Designing a minibinder against a SurA N-terminal domain-containing protein

The target, a SurA N-terminal domain-containing protein from Actinotalea, has this sequence: MRVRTAAAVAAATTTAMLVAGCSTTPGAAAVVEGRTITQSTLDAAQQDLAPIFQGVDARTVLVGLIVAPYFLEAAAENGVAVSEEQAVEVVNQGLAESGQELPELSEGALEVLRFSLASQSLQQLEDAPAIISEVEAEIFEADVTINPRYGELDPETGQITAETLPWLHVGE

The starting binder, a helical chain of 66 residues, has this sequence: NENLKYLYRYLMEYFDLQSLIKEVKENGEDADEVFDRFLKRIKKTPRYEFYKDHLPEMKEVLKRAQ

Modelled complex:
Amino acid sequence: MRVRTAAAVAAATTTAMLVAGCSTTPGAAAVVEGRTITQSTLDAAQQDLAPIFQGVDARTVLVGLIVAPYFLEAAAENGVAVSEEQAVEVVNQGLAESGQELPELSEGALEVLRFSLASQSLQQLEDAPAIISEVEAEIFEADVTINPRYGELDPETGQITAETLPWLHVGE
Amino acid sequence: NENLKYLYRYLMEYFDLQSLIKEVKENGEDADEVFDRFLKRIKKTPRYEFYKDHLPEMKEVLKRAQ
């Protein structure tokens, strides 16, 4: 291995933060305060969420997994806790209208779904600005390492613009 | 954690849009009305500056979901 990875063999496996274009910790998508979010967890979550969240990508799901514990804790502290059962119930009601049955969601998919509901509930509280500001401060102060393959998104090609999917517009 | 701050705003834009799509599809609400309520809400937040150049495209996505 020619890459100037941490000289040692094992640390070089997919250590993208030390070498250009490779994963950091083998199999990790991110590490949050010592908690590893694996690429397999991320992939399963993205696969499960795709029918529920139109156009969701791995990057969005990963950031959801990163922030979910903070939002879920804040929701519980403010009397709007979201259980896995509540999250499943909300999705099942939506899918019943389309005639689909929801298969068992992976743990990561459930966590992102709970985050989405918790965020929504928190934003409706009277003191939401103060609560969400505190949650954001905790998130931005946390020790977070993100695999470079899921790195920064260009604001010019953001998720919603007409250019969000320019590669789908062939040759023209 | 500046990359995280950017990615966080990206996350919130996606989930805001998904919430609007859900309102249109599941509640049968008019896309223009849903979008107008969203605009009134988001203009009060710092997120508006991140979203404002994306708003026409967000509305078009919402209309296609109708």
């Amino acid at each position: 291995m020619r890459v100037r990875t941490a000289a040692a063999v094992a640390a070089a496996t997919t250590t993208a933060m030390l070498v250009a274009g490779c994963s950091t910790t083998p199999g990790a998508a991110a590490v949050v305060e010592g908690r590893t979010i694996t690429q397999s967890t991320l992939d399963a979550a993205q696969q499960d969420l795709a029918p529920i969240f139109q156009g969701v990508d791995a990057r969005t799901v990963l950031v959801g997994l990163i922030v979910a514990p903070y939002f879920l804790e804040a929701a519980a502290e403010n009397g709007v806790a979201v259980s896995e059962e509540q999250a499943v119930e909300v999705v099942n009601q939506g899918l019943a209208e389309s005639g689909q049955e929801l298969p068992e969601l992976s743990e990561g998919a459930l966590e992102v779904l709970r985050f989405s509901l918790a965020s929504q509930s928190l934003q409706q509280l009277e003191d939401a600005p103060a609560i969400i500001s505190e949650v954001e401060a905790e998130i931005f102060e946390a020790d977070v390492t993100i695999n470079p393959r899921y790195g920064e998104l260009d604001p010019e090609t953001g998720q919603i613009t007409a250019e969000t999917l320019p590669w789908l517009h062939v040759g023209e | 954690n500046e990359n995280l701050k950017y990615l966080y705003r990206y996350l919130m834009e996606y989930f805001d849009l998904q919430s609007l799509i859900k309102e249109v599809k599941e509640n049968g609400e008019d896309a223009d009305e849903v979008f107008d309520r969203f605009l009134k809400r988001i203009k009060k937040t710092p997120r508006y500056e991140f979203y404002k150049d994306h708003l026409p495209e967000m509305k078009e996505v919402l209309k296609r979901a109708q």

The site is largely helical. It includes the target's nonpolar Val63, Phe71, Phe115 and Phe140, its polar Gln120, Gln123 and Glu136, and loops carrying Phe53 and Trp167. The binder lies against it mainly through its first helix. All structures here are computed, and every change in binding reflects a model's assessment of the predicted interface rather than a measurement. Each design is built on, and compared with, the best one so far, called the parent sequence.

We begin with two substitutions in the first helix, L4F and L7I. The binder's Leu4 rests against the target's Ile139, Phe140 and Val144, and its Leu7 against Arg59, Val63 and Gly151. This variant is predicted to bind less tightly than the parent sequence and is set aside. Phe4 additionally reaches the target's Ile66 and Ile146, while Ile7 trades Val63 for Leu153. Isoleucine branches close to the backbone and may fit less well than leucine, but this design cannot separate the two substitutions.

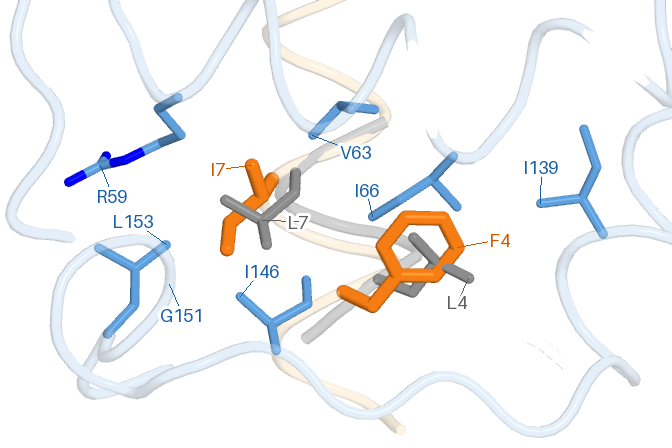
L4F and L7I near the target's Val63, Ile66, Ile139 and Leu153, with old side chains in gray, new ones in orange and target residues in blue. These views use one predicted model apiece and draw its polar contacts as dashes; the text follows the consensus of the predictions, so the two can differ.

The next design makes S19H, where the binder's small serine only grazes the target's Gln120. Its binding is assessed as stronger than that of the parent sequence, so His19 is carried forward. The histidine lies against Gln120 and hydrogen-bonds to the target's Ser116, including its backbone. A longer polar side chain probably bridges a gap that serine leaves open.

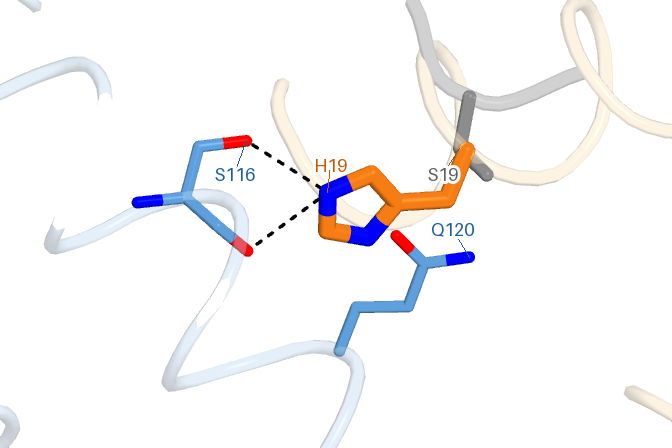
S19H beside the target's Ser116 and Gln120.

Y14F removes a single hydroxyl group. In the current parent, the binder's Tyr14 sits among the target's Phe53 to Val56, Thr60 and Trp167, hydrogen-bonding to the backbone of Phe53, Gln54 and Val56. With Y14F, the model suggests, the binder may well hold the target more tightly, and the substitution is kept. Phe14 gives up the hydrogen bonds but retains most of the packing. Burying a hydroxyl means stripping away its water, and these bonds may not repay that cost.

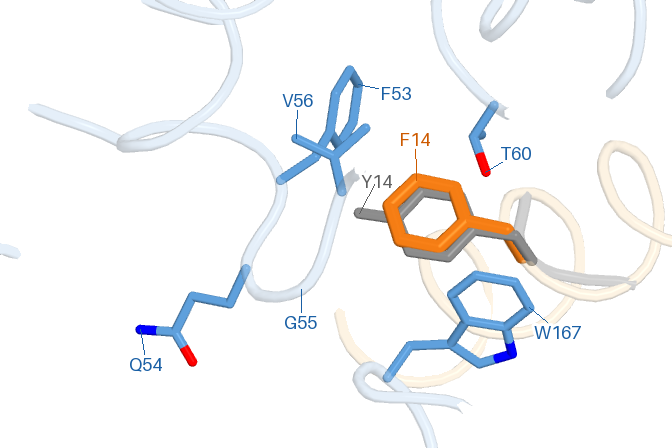
Y14F among the target's Phe53, Gln54, Val56, Thr60 and Trp167.

F14Y now restores that hydroxyl, together with R64L in the third helix. The binder's Phe14 occupies the pocket just described, while its Arg64 hydrogen-bonds to the backbone of the target's Leu168 and Val170 and forms a salt bridge with Glu172. Per the model, binding moves downward, and the parent sequence stands. Tyr14 recovers its backbone bonds, but Leu64 touches only Val170. The result agrees with the preference for phenylalanine, although losing the arginine's polar contacts may also matter.

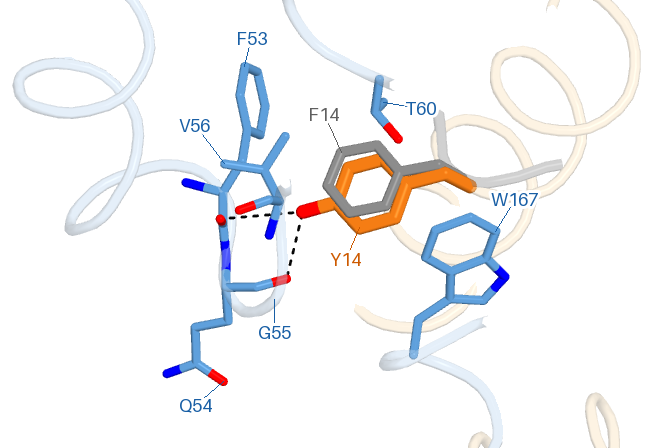
F14Y against the target's Phe53 to Val56, Thr60 and Trp167.

Another design pairs L7K with R64Y. The binder's Leu7 contacts the target's Arg59, Val63 and Gly151, and its Arg64 holds the target's tail as before. Affinity is estimated to be lower than that of the parent sequence, so neither substitution is kept. Lys7 bonds to the backbone of the target's Gly151 and lies against Val63, Ile146 and Leu153, while Tyr64 merely brushes His169. A charge among nonpolar side chains is a plausible penalty, though it is not tested alone.

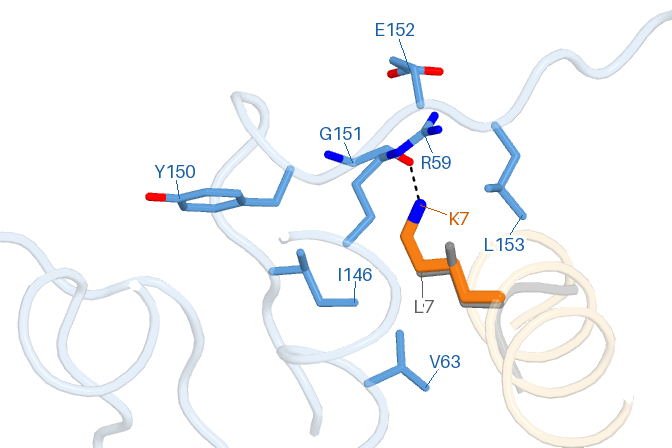
L7K near the target's Arg59, Val63, Ile146, Gly151 and Leu153.

H54E changes a third-helix histidine that leans on the target's Ala162 and Leu168. This variant is expected to bind less tightly, and His54 stays. Glu54 keeps only the Leu168 contact. A carboxylate with no charged partner probably suits this nonpolar surface less well than a flat ring does.

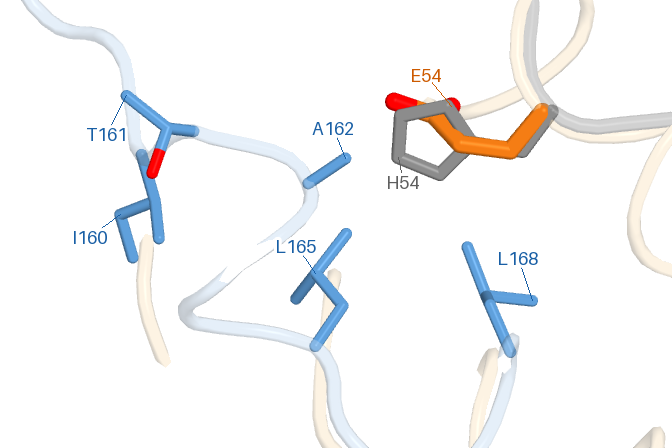
H54E near the target's Ala162, Leu165 and Leu168.

L4F returns, this time alone, with the binder's Leu4 now touching the target's Phe140 and Val144. Computed binding is weaker than that of the parent sequence, and the leucine is retained. Phe4 again spreads onto the target's Ile66, Ile139 and Ile146, so a shortage of contacts does not explain the result. The ring may simply be too bulky or rigid for this spot.

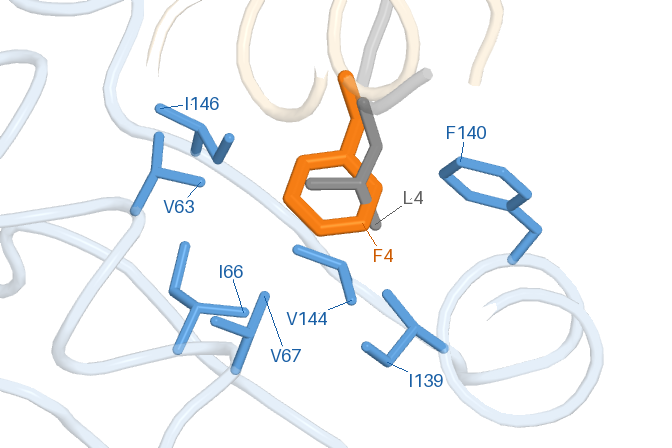
L4F among the target's Ile66, Ile139, Phe140, Val144 and Ile146.

Next come Y10M and R64Y. The binder's Tyr10 lies on the target's Ile160, Leu165 and Trp167, and its Arg64 still pairs with Glu172. In the model, this binder may well hold the target much as before, and the parent sequence is unchanged. Met10 keeps Leu165 and Trp167, while Tyr64 settles against the target's Val170 and Gly171. Unless the two effects cancel, neither the ring at 10 nor the salt bridge at 64 is essential. That also casts suspicion on Lys7 in the earlier pairing with R64Y.

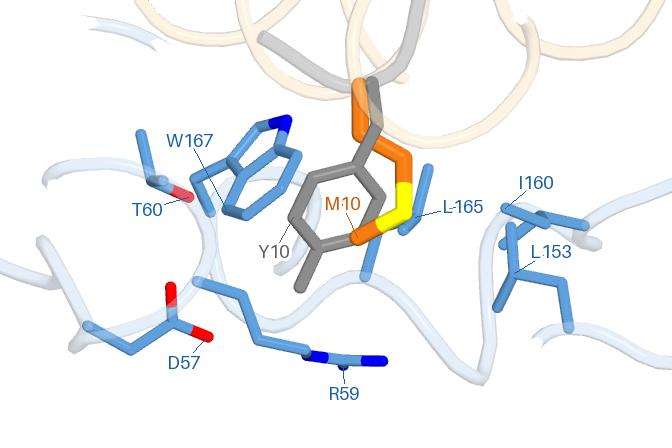
Y10M near the target's Ile160, Leu165 and Trp167.

E26R reverses a charge where the binder's Glu26 sits close to the target's similarly charged Glu97. Predicted binding moves downward, so Glu26 remains. Arg26 does form a salt bridge with Glu97, and the contacts offer no explanation for the decline. An attractive-looking charge pair does not guarantee a better design.

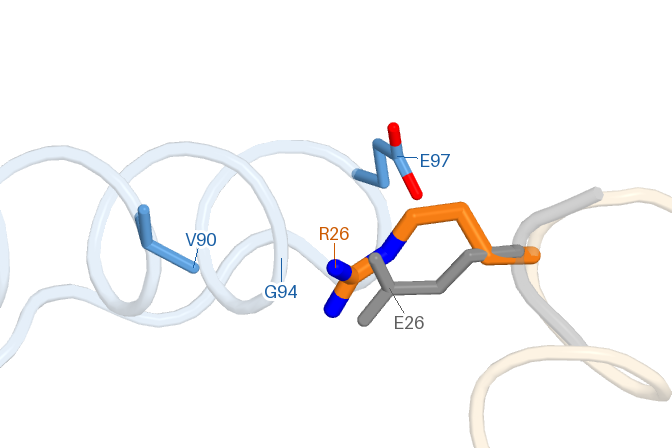
E26R beside the target's Val90, Gly94 and Glu97.

D16S and R47K alter two binder residues, Asp16 and Arg47, that both hydrogen-bond to the target's Gln123. The estimated affinity is lower than that of the parent sequence, and both are dropped. Ser16 makes no stable contact, and Lys47 forms a salt bridge with the target's Glu136 instead. Giving up both bonds to Gln123 may cost more than the new pairing returns.

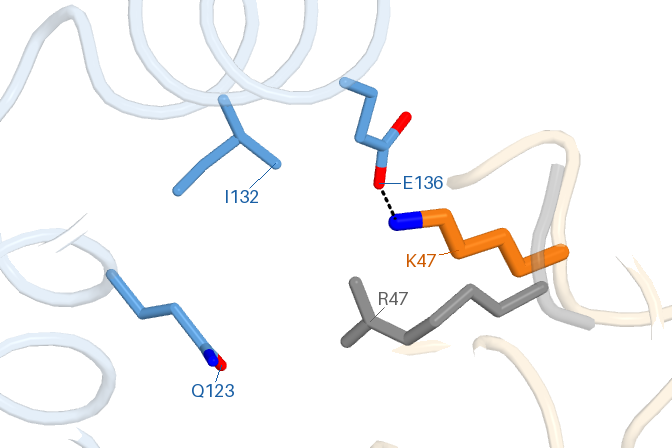
R47K near the target's Gln123, Ile132 and Glu136.

F14W enlarges the binder's ring in the pocket formed by the target's Phe53, Gly55, Val56, Thr60 and Trp167. This variant is predicted to bind far less tightly, and Phe14 stays. Trp14 loses Gly55, and the binder's nearby Glu13, Phe15 and Asp16 each give up a contact. Taken with the tyrosine results, this suggests a pocket suited to a plain phenyl ring, with little tolerance for additions.

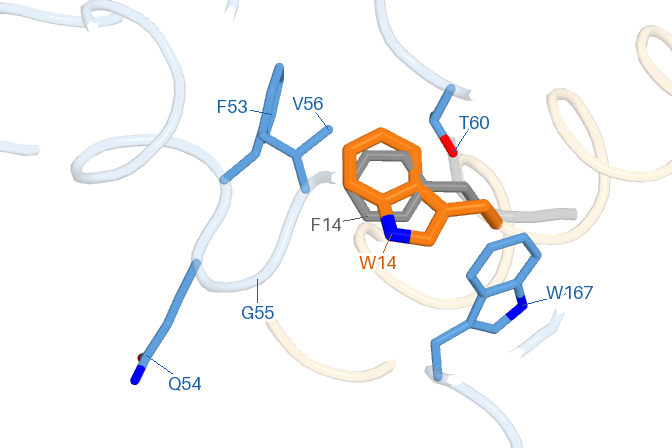
F14W among the target's Phe53, Val56, Thr60 and Trp167.

The following design combines L11A and E13L. The binder's Leu11 presses on the target's Thr60, Val63, Gly64 and Phe115, and its Glu13 hydrogen-bonds to Trp167. Binding is computed to be stronger, and this becomes the parent sequence. Ala11 keeps Thr60 and Val63, while Leu13 lightly touches the target's Leu165, Trp167 and Leu168. The binder's Tyr8, Met12 and Phe15 gain contacts with Val67, Phe115 and Thr60, respectively. A smaller residue may let the helix settle, and leucine may suit the nonpolar loop better than glutamate, but the credit belongs to the pair.

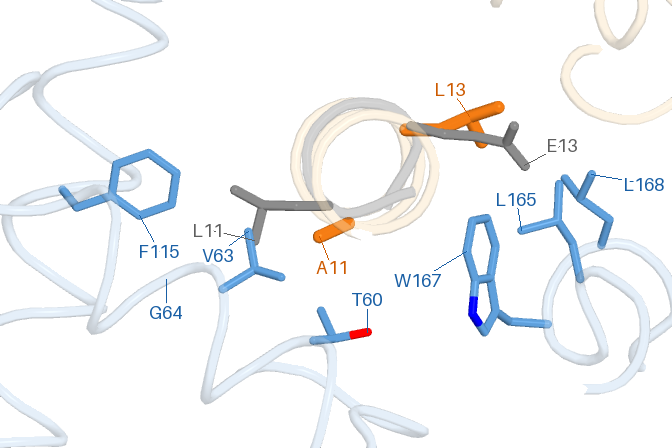
L11A and E13L near the target's Thr60, Val63, Phe115, Leu165 and Trp167.

P46M and E57I both lie in the third helix, where the binder's Pro46 meets the target's Ser133 and Glu136, and its Glu57 meets Leu168. With these substitutions the binder may well bind less avidly, according to the model, and they are discarded. Met46 reaches the target's Glu136 and Phe140, and Ile57 stays on Leu168. Elsewhere, the binder's Asp16, Gln18 and Arg41 lose hydrogen bonds to the target's Gln120, Gln54 and Gln123, which may reflect a shift in how it sits.

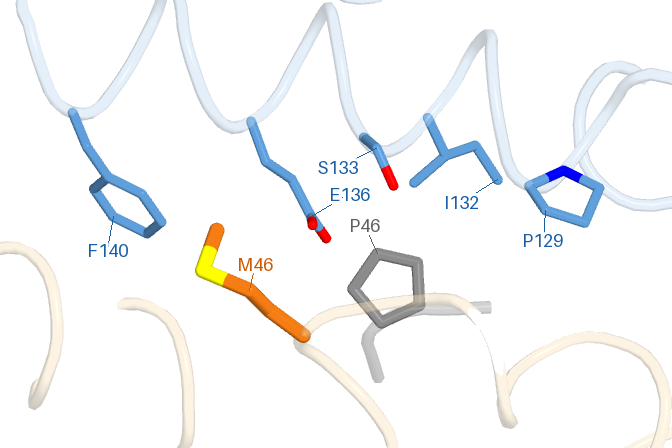
P46M near the target's Ser133, Glu136 and Phe140.

F15K and H19N return us to the first helix. The binder's Phe15 nestles among the target's Phe53, Thr60, Val112 and Phe115, and its His19 rests on Gln120. Modelled binding moves sharply downward, and the parent sequence stands. Lys15 touches only the target's Ser116, Asn19 finds no lasting partner, and the binder's Asp16 loses its bonds to Gln120 and Gln123. Removing an aromatic ring from a hydrophobic cluster is the likeliest cause, though the loss of His19 may contribute.

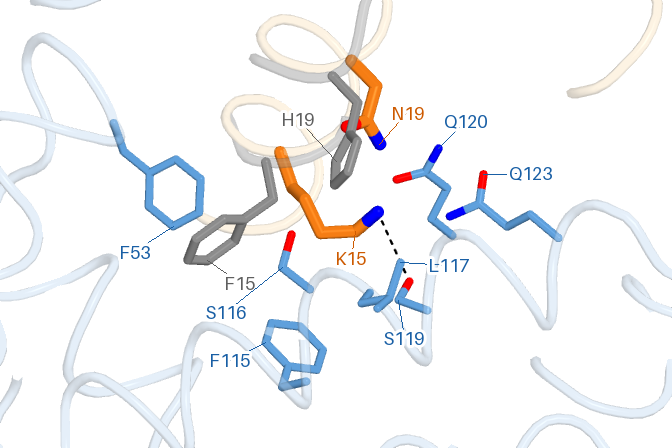
F15K and H19N near the target's Phe53, Phe115, Ser116 and Gln120.

K22R comes with P46V. The binder's Lys22 just reaches the target's Val90, and its Pro46 still meets Ser133 and Glu136. Affinity is estimated to fall below that of the parent sequence, so neither is adopted. Arg22 bonds to the target's Gln120, while Val46 has only slight contact with Glu136. The binder's Asp16, Gln18 and Arg41 lose the same bonds as in the design containing P46M. Arg22 may compete for Gln120, or a larger nonpolar residue at 46 may disturb the fit in both designs.

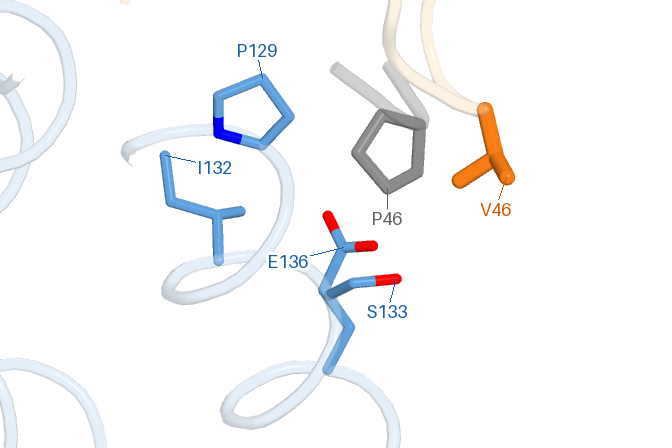
P46V near the target's Ser133 and Glu136.

Y6N and P46S replace the binder's Tyr6, which lies on the target's Ile160, and again its Pro46, beside Ser133 and Glu136. This variant is predicted to bind more tightly than the parent sequence, and both substitutions are kept. Asn6 skims the target's Leu153, Gly158 and Gln159. Ser46 hydrogen-bonds to Glu136, while the binder's Arg47 loses its salt bridge to that residue. A small hydroxyl plausibly suits this carboxylate better than proline, methionine or valine, although Asn6 could share the credit.

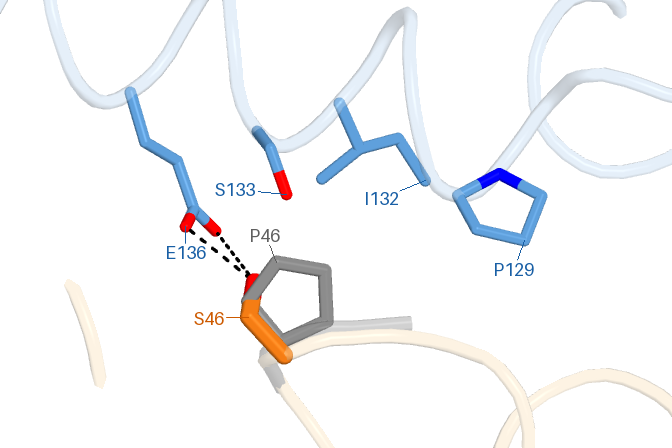
P46S near the target's Ser133 and Glu136.

This design is the best overall. It carries Y6N, L11A, E13L, Y14F, S19H and P46S, has a confidently modelled interface, and is predicted to bind far better than the starting binder.

Its sequence is: NENLKNLYRYAMLFFDLQHLIKEVKENGEDADEVFDRFLKRIKKTSRYEFYKDHLPEMKEVLKRAQ

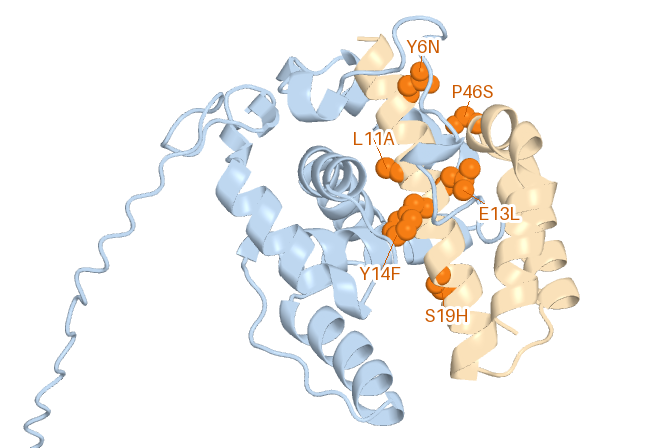
The final complex, with the target in pale blue, the binder in pale orange and side chains that differ from the start as orange spheres.

For this target, the predictions favor a first helix with closely fitted nonpolar side chains. Phenylalanines at binder positions 14 and 15 cover the target surface from Phe53 and Thr60 to Phe115 and Trp167. Leucine is preferred to phenylalanine at 4, Leu7 is best retained, and alanine at 11 is favored together with leucine at 13. Tyr8, never varied, packs against the target's Phe71 and Phe140 and bonds to Glu136.

Around this core, the predictions favor polar side chains that reach polar partners: the binder's His19 and Asp16 toward the target's Gln120 and Gln123, and its Ser46, introduced with Asn6, toward Glu136. Binder positions 10 and 64 appear more tolerant. The predictions argue against tyrosine or tryptophan at 14, glutamate at 54, arginine at 26 and, from paired substitutions only, lysine at 7 or 15 and larger nonpolar residues at 46. Throughout, they favor a side chain that fits its surroundings over one that merely adds contacts.